Designing a minibinder against phosphoribosyl-AMP cyclohydrolase

The binder covers a mostly helical patch of phosphoribosyl-AMP cyclohydrolase. A loop bearing asparagine and alanines lies at one end, isoleucine and leucine follow, and acidic side chains line the rest. The binder has 64 residues and three helices.

Target sequence: MPFQFNAWVAFALGGVLGSLLTSYTHQVSFTPPTPASPITQEEILQAQKEWGDAIVRIGKAHGNNAAYQILAENIVDALYAYDEGPILFKPTKAAKKQFRPTEAEAISYFVTGIVPEDQGFALQPWSKVRFENSKIAIDSDSAVAIGNYYFTNARTGQDLKVEYTFGYQKANSGKLLINLHHSSLPYKPSP

Starting binder: DDDDDDLTPEEREERLAEVQALLAQFAKAKTNAEKREYRSQILDLWGQLTPEQKEQAAEQHRAQ

Here is the predicted structure of the unmutated complex.
């Protein structure tokens, strides 16, 4: 086998090699991912904080002429379950391409990209995101949270009140990943 | 103590070349794991670019 950095490739190809038995035939003893522990409310609150801080970071990176698009790509990849299956995403300021089932479409919503209507929601920029939860429902390794979040405009200090629903699943690593995100402006009755 | 304040002109050109090569490899990457690794390396080097170099690298990324 070539040595390439291909410990990763060799893992795929060399899984049956006898010399790997100690590290991998214990794979049966190792390999099953530890069953996910139940999601806790504290994990959801931390995931919300991480998401809010990430939105603020993207906008700050944009204003500092940093690699904000690459940062947004990493953030969406890290926080949303696009690598693990279907995502249900309807962001607030999406009128024509309302639903963003692919990772590239989600990135485009936050920082512009492949969806022409996108102005980059994270590029406002925002200085703070605060959650006001209405309900959190946990069922073992799955959870849904619904409520408001408030985006503080970094230039004006004014808040934009938005309604959210986040659904979560646990990755094999134990990290919470977003598999549902619906976000909308509150209904505003006519005067 | 900020490393990018101490770079020579030659080192600054080298950093841009490194970031541009990583951006090209990122554009050719076939798996999410490869993309994630290239993005991480680009982000680690980004602060060592001048503002003009950052704009060059950002435009390359957008154009790819």
């Amino acid at each position: 086998m070539p040595f390439q950095f291909n410990a990763w490739v060799a893992f795929a190809l060399g899984g049956v090699l006898g010399s790997l038995l100690t590290s991998y035939t214990h794979q049966v003893s190792f390999t099953p991912p530890t069953p996910a522990s139940p999601i806790t409310q504290e994990e959801i609150l931390q995931a919300q904080k991480e998401w809010g801080d990430a939105i603020v970071r993207i906008g700050k990176a944009h204003g500092n002429n940093a690699a904000y698009q690459i940062l947004a790509e990493n953030i969406v990849d890290a926080l949303y379950a696009y690598d693990e299956g279907p995502i249900l995403f309807k962001p607030t300021k999406a009128a024509k391409k309302q639903f963003r089932p692919t990772e590239a479409e989600a990135i485009s919503y936050f920082v512009t990209g492949i969806v022409p209507e996108d102005q980059g929601f994270a590029l406002q920029p925002w200085s703070k995101v605060r959650f006001e939860n209405s309900k959190i429902a946990i069922d073992s390794d799955s959870a849904v949270a619904i409520g408001n979040y408030y985006f503080t405009n970094a230039r004006t200090g004014q808040d934009l009140k938005v309604e959210y629903t986040f659904g979560y699943q646990k990755a094999n690593s134990g990290k919470l990943l977003i598999n549902l995100h619906h976000s909308s402006l509150p209904y505003k009755p006519s005067p | 103590d900020d490393d990018d304040d101490d770079l020579t002109p030659e080192e600054r050109e080298e950093r841009l070349a490194e970031v541009q090569a990583l951006l090209a490899q990122f554009a050719k990457a076939k798996t999410n794991a490869e993309k994630r690794e290239y993005r991480s390396q680009i982000l680690d080097l980004w602060g060592q670019l001048t503002p003009e170099q950052k704009e060059q690298a950002a435009e390359q990324h957008r154009a790819q």

All structures and effects here come from comparing computed models, and none is measured. Each trial alters the parent, meaning the best design so far. Replaced residues belong to the binder, and the partners they contact belong to the target.

Trial 1. Leu23 in helix 1 grazes target Ile70, while His61 in helix 3 rests on Ile70 and hydrogen-bonds to Glu73. Does Leu23Trp + His61Val make this a weaker binder? Prediction: yes, weaker, so the parent stays. The variant has no reliable pose. Valine cannot supply histidine's hydrogen bond and tryptophan may crowd the site, but neither explanation can be checked.

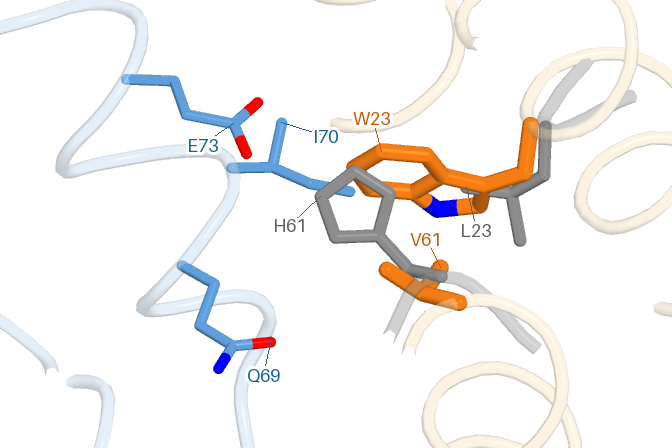
His61Val and Leu23Trp laid onto the parent's pose near target Gln69, Ile70 and Glu73, with old side chains gray, new ones orange and target residues blue. Each close-up shows one of several predicted models, with close polar atoms joined by dashes; the text goes by what most predictions agree on, which may be fewer bonds.

Trial 2. In helix 2, Asn32 lies against target Asp83 and hydrogen-bonds to it, and Ile42 leans on Ile70. How would Asn32Thr + Ile42Tyr change the interaction? Prediction: it would weaken it, and the pair is dropped. The binder's placement becomes uncertain. Threonine may be too short for Asp83, or tyrosine too large beside Ile70.

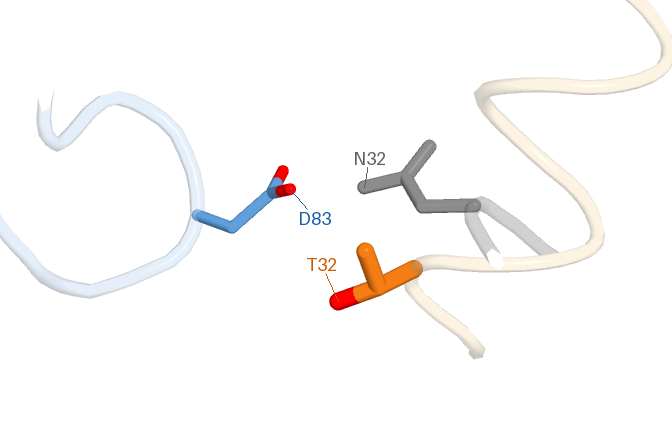
Asn32Thr beside target Asp83.

Trial 3. Trp46 in helix 2 covers target Ala66 and Ala67. Leu23 brushes Ile70, Pro51 in helix 3 brushes Asn65, and Glu37 has no steady partner. Would Leu23Lys + Glu37Asp + Trp46Gln + Pro51Glu be expected to raise or lower binding? Prediction: lower it sharply, leaving the parent in place. No dependable pose emerges. Replacing nonpolar side chains with polar ones plausibly costs packing, though no single replacement can be blamed.

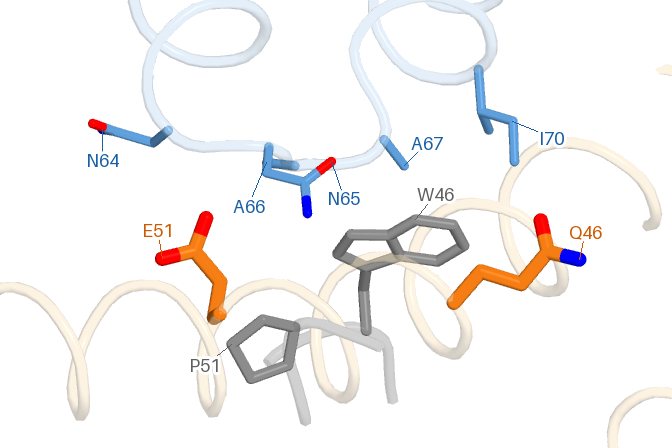
Trp46Gln and Pro51Glu laid onto the parent's pose near target Asn64, Asn65, Ala66, Ala67 and Ile70.

Trial 4. Leu16 in helix 1 makes no lasting target contact, and Asn32 bonds to Asp83. After Leu16Phe + Asn32Arg, does the binder hold the target more or less avidly? Prediction: more avidly, and this becomes the parent. Arg32 forms salt bridges with target Asp77, Asp83 and Glu103 and lies against Tyr82 and Asp83, while binder Ile42 loosens from Ile70. A long, positive side chain suits this acidic cluster and probably explains the gain, although Phe16, still without a partner, could help indirectly.

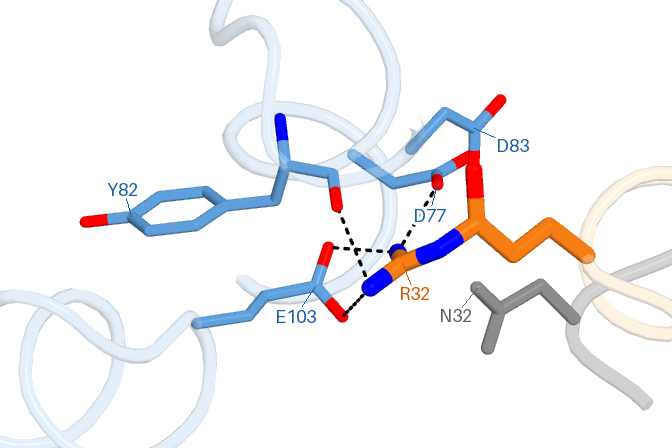
Asn32Arg among target Asp77, Tyr82, Asp83 and Glu103.

Trial 5. Ile42 now only skims target Ile70, while His61 lies against Ile70 and Glu73 and hydrogen-bonds to the latter. Might Ile42Trp + His61Tyr weaken binding? Prediction: yes, greatly, so the parent stands. The model cannot place the variant with confidence. Two larger side chains may crowd the area around Ile70, but there are no contacts to confirm this.

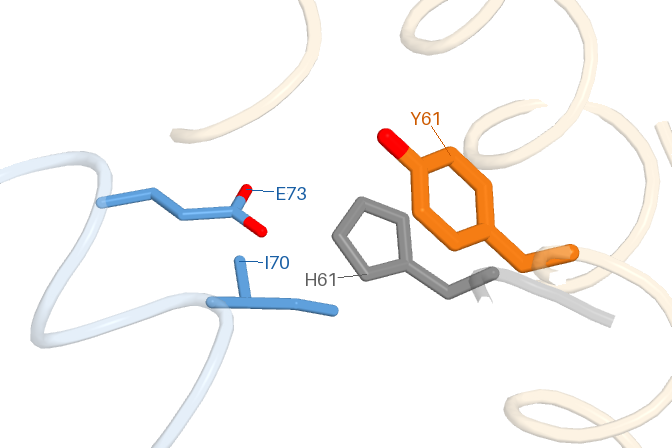
His61Tyr laid onto the parent's pose beside target Ile70 and Glu73.

Trial 6. Phe26 in helix 1 just reaches target Glu73, and Lys54 in helix 3 just reaches Asn65. What would Phe26Leu + Lys54Arg do to the interaction? Prediction: strengthen it greatly, and both replacements are carried forward. Arg54 hydrogen-bonds to the backbone of target Asn65, as binder Trp46 now does too. Leu26 remains marginal, and binder Ile42 settles back on Ile70. Binder Arg32 and Arg36 lose their salt bridges to Asp83, and Arg39 loses its bridge to Asp77. Anchoring the loop seems to outweigh those losses, though the smaller Leu26 may also let the helices settle.

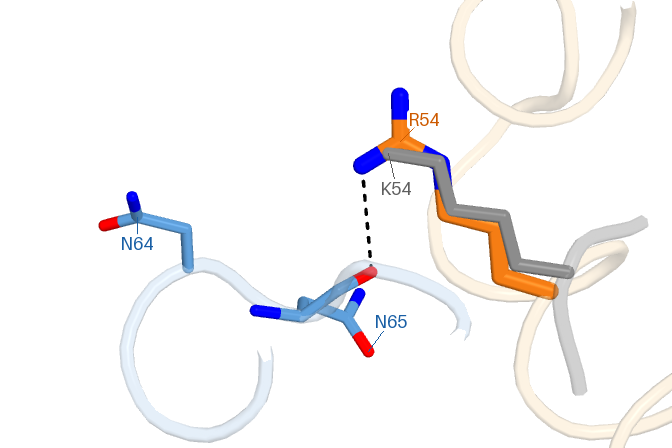
Lys54Arg beside target Asn64 and Asn65.

Trial 7. Arg32 pairs with target Asp77 and Glu103 and rests on Tyr82 and Asp83, while Arg54 holds the Asn65 backbone. Should Arg32Gln + Arg54Glu raise or lower binding relative to the parent? Prediction: lower it by a wide margin, so both arginines stay. Gln32 touches Asp83 and hydrogen-bonds to Glu103, but Glu54 hardly reaches Asn65. Binder Trp46 loses its backbone bond and His61 its packing on Glu73. Although binder Arg36 regains Asp83, loosening both ends of the interface probably costs more.

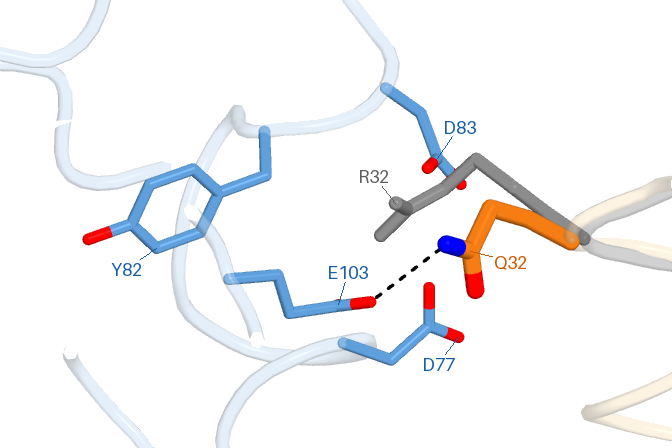
Arg32Gln among target Asp77, Tyr82, Asp83 and Glu103.

Trial 8. Arg32 and its helix 2 neighbor Arg36 both form salt bridges with target Asp77. With Arg32Met + Arg36His, is binding more or less avid? Prediction: less avid, and the variant is set aside. Met32 lies against Asp77 and Asp83 without offering a charge, and His36 merely grazes Asn74. Binder Arg39 picks up Asp77, apparently too little to compensate for the lost positive charges.

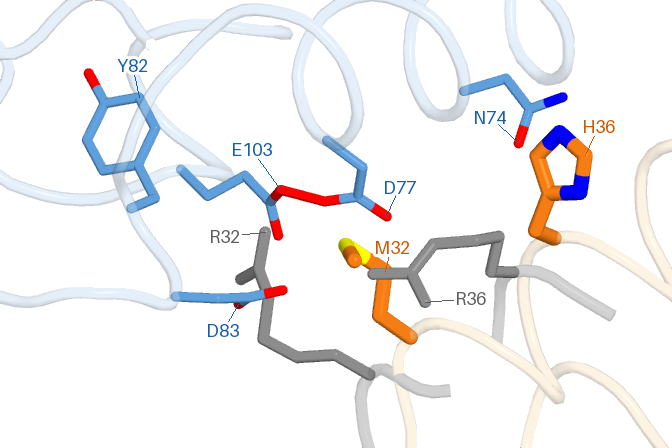
Arg32Met and Arg36His near target Asn74, Asp77, Tyr82, Asp83 and Glu103.

Trial 9. Ser40 in helix 2 lightly touches target Asn74, and Arg54 bonds to the Asn65 backbone. Is Ser40Phe + Arg54Gln a weaker binder than the parent? Prediction: yes, weaker, and it is not kept. Phe40 gains no real contact for its bulk. Gln54 hydrogen-bonds to Asn65, but the backbone bonds from binder positions 54 and 46 are gone, which suggests that the particular attachment to this loop matters.

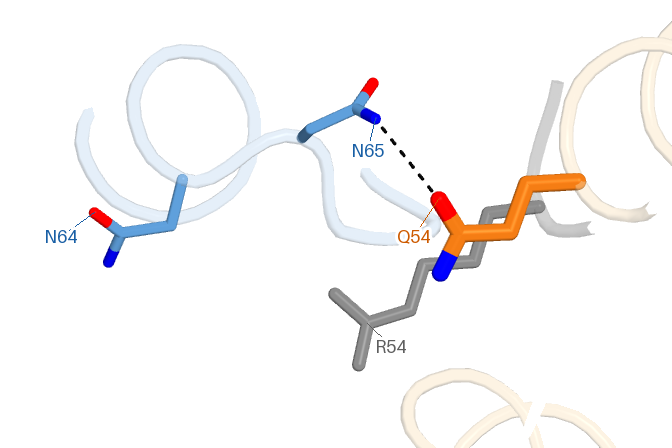
Arg54Gln beside target Asn64 and Asn65.

Trial 10. Leu23 skims target Ile70, Arg32 bridges Asp77 and Glu103, Leu43 in helix 2 covers Ile70 and Leu71, and Trp46 covers Ala66 and Ala67 while bonding to Asn65. How would Leu23Met + Arg32Glu + Leu43Val + Trp46Phe affect the interaction? Prediction: it would weaken it, so the parent remains. Glu32 brings negative charge close to Asp77 and Asp83, Val43 misses Leu71, and Phe46 keeps the alanines but has no ring NH to donate. Any of these could contribute. Met23 stays peripheral, and binder Arg39 gains a hydrogen bond to Asn74.

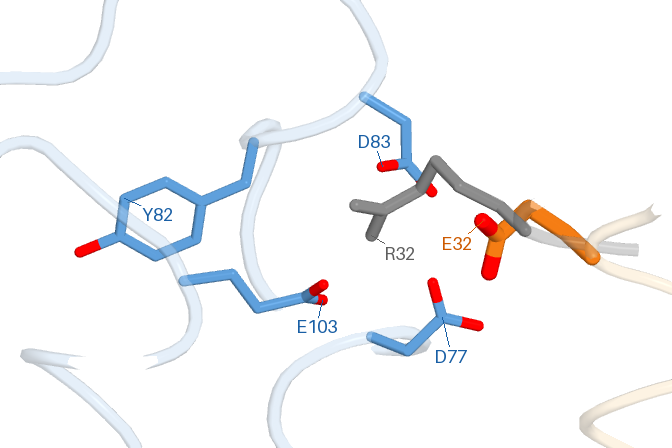
Arg32Glu among target Asp77, Tyr82, Asp83 and Glu103.

Trial 11. Leu26 brushes target Glu73, Arg36 pairs with Asp77, Leu43 covers Ile70 and Leu71, and His61 contacts Ile70 and Glu73. Which way would Leu26Pro + Arg36Glu + Leu43Val + His61Trp be expected to move binding? Prediction: down, and the parent is retained. Trp61 keeps the Glu73 hydrogen bond and reaches Gln69, Ile107 and Val111, but Pro26 and Glu36 have no steady partners and Val43 loses Leu71. Binder Arg32 trades Glu103 and its packing for a bridge to Asp83, while Arg39 gains Asn74 and Asp77. Charge reversal and a proline within a helix could mask any benefit from tryptophan.

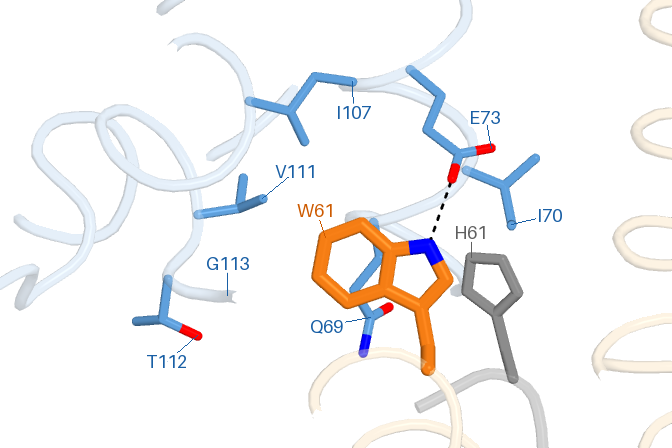
His61Trp near target Gln69, Ile70, Glu73, Ile107, Val111, Thr112 and Gly113.

Trial 12. Arg32 bridges target Asp77 and Glu103, Leu43 rests on Ile70 and Leu71, and Trp46 and Arg54 both bond to the Asn65 backbone. Does Arg32Lys + Leu43Val + Trp46Phe + Arg54Leu bind more or less avidly? Prediction: far less avidly, so none is adopted. Lys32 forms salt bridges with Asp83 and Glu103, and binder Arg36 gains Asp83, but Val43 keeps only Leu71 and binder His61 stops packing against Glu73. Phe46 and Leu54 touch the loop's alanines, yet neither side chain can hydrogen-bond, a likely part of the loss.

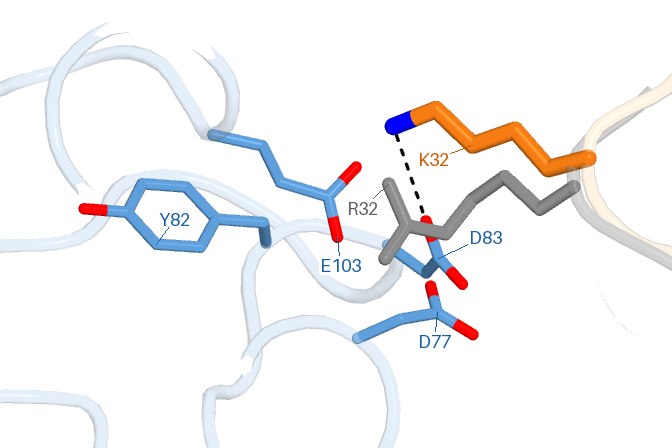
Arg32Lys among target Asp77, Tyr82, Asp83 and Glu103.

Trial 13. Arg32 and Arg36 share target Asp77, while in helix 3 Pro51 grazes Asn65 and Arg62 grazes Gln69. Would Arg32Trp + Arg36Asn + Pro51Leu + Arg62Gln weaken the binder's hold? Prediction: yes, severely, and the parent is unchanged. Trp32 lies on Asp77 and Asp83, and Asn36 scarcely reaches Asn74 and Asp77. Leu51 meets Asn65, Gln62 hydrogen-bonds to Gln69, and binder Arg39 regains Asp77. These additions seem a poor exchange for two arginines facing an acidic surface.

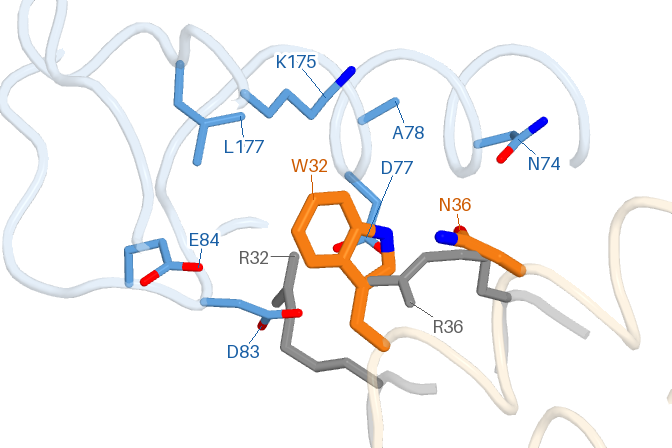
Arg32Trp and Arg36Asn near target Asn74, Asp77, Ala78, Asp83, Glu84, Lys175 and Leu177.

Trial 14. Ser40 lightly touches target Asn74. Asp3 in the opening loop, Glu13 in helix 1 and Gln48 in helix 2 have no steady partners. How would Asp3Ile + Glu13Ala + Ser40Asn + Gln48His alter the interaction? Prediction: it would strengthen it, making this the new parent. Asn40 hydrogen-bonds to Asn74, while the other three still make no lasting contact. Binder Arg32 regains its Asp83 bridge and Ile42 eases off Ile70. The amide's extra reach is a plausible cause, though shedding two negative charges may also help near an acidic patch.

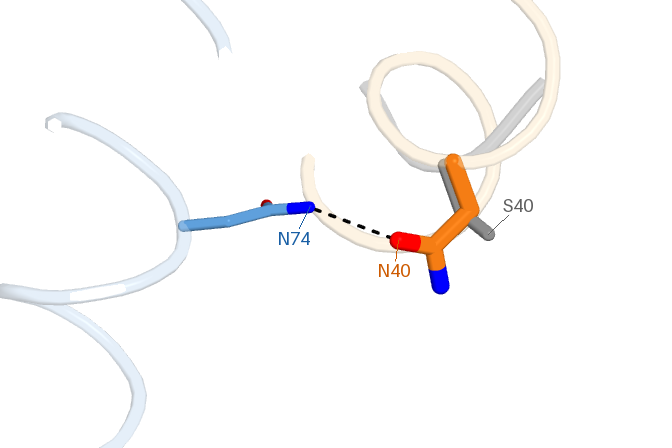
Ser40Asn beside target Asn74.

Trial 15. Arg32 now bridges target Asp77 and Asp83, and Arg54 holds the Asn65 backbone. Is Arg32Tyr + Arg54Asn expected to raise or lower binding? Prediction: lower it, so the parent is kept. Tyr32 bonds to the Tyr82 backbone and lies against Tyr82, Asp83 and Glu103, but short Asn54 hardly reaches Asn65, and binder Trp46 loses its bond there. Binder Arg36 gains Asp83, Ile42 returns to Ile70, and Leu43 takes over from Arg39 against Asn74. These shifts apparently cannot repay the lost charge and loop bonds.

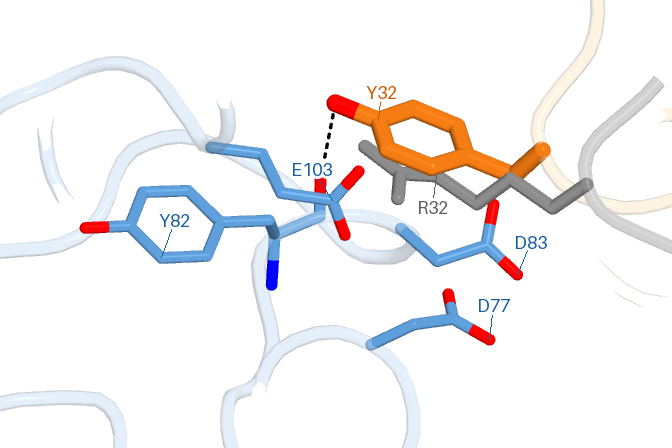
Arg32Tyr among target Asp77, Tyr82, Asp83 and Glu103.

The best design is that of trial 14, carrying Asp3Ile + Glu13Ala + Leu16Phe + Phe26Leu + Asn32Arg + Ser40Asn + Gln48His + Lys54Arg. It has a confidently modelled interface and is predicted to bind far better than the starting design.

Final binder: DDIDDDLTPEERAERFAEVQALLAQLAKAKTRAEKREYRNQILDLWGHLTPEQREQAAEQHRAQ

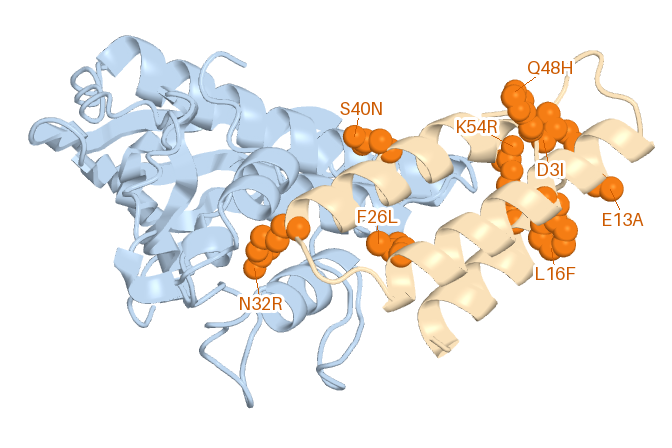
The final complex, with the target pale blue, the binder pale orange and side chains that differ from the start as orange spheres.

Since every trial combines replacements, the preferences at single positions are inferences. Along the target's acidic stretch, the predictions favor long, positive binder side chains: Arg32 for Asp77 and Asp83, Arg36 for Asp77, and Arg39 for Glu73. In the middle, they favor binder Leu43 spanning Ile70 and Leu71, Asn40 bonding to Asn74, and His61 resting on Ile70 while bonding to Glu73. At the loop, they favor binder Trp46 over Ala66 and Ala67, with both Trp46 and Arg54 hydrogen-bonding to the Asn65 backbone.

The predictions discourage neutral or acidic substitutes for the arginines at binder positions 32, 36 and 54, valine at 43, large aromatic rings at 42, and giving up tryptophan at 46. Extra contacts elsewhere do not make up for such changes in these models.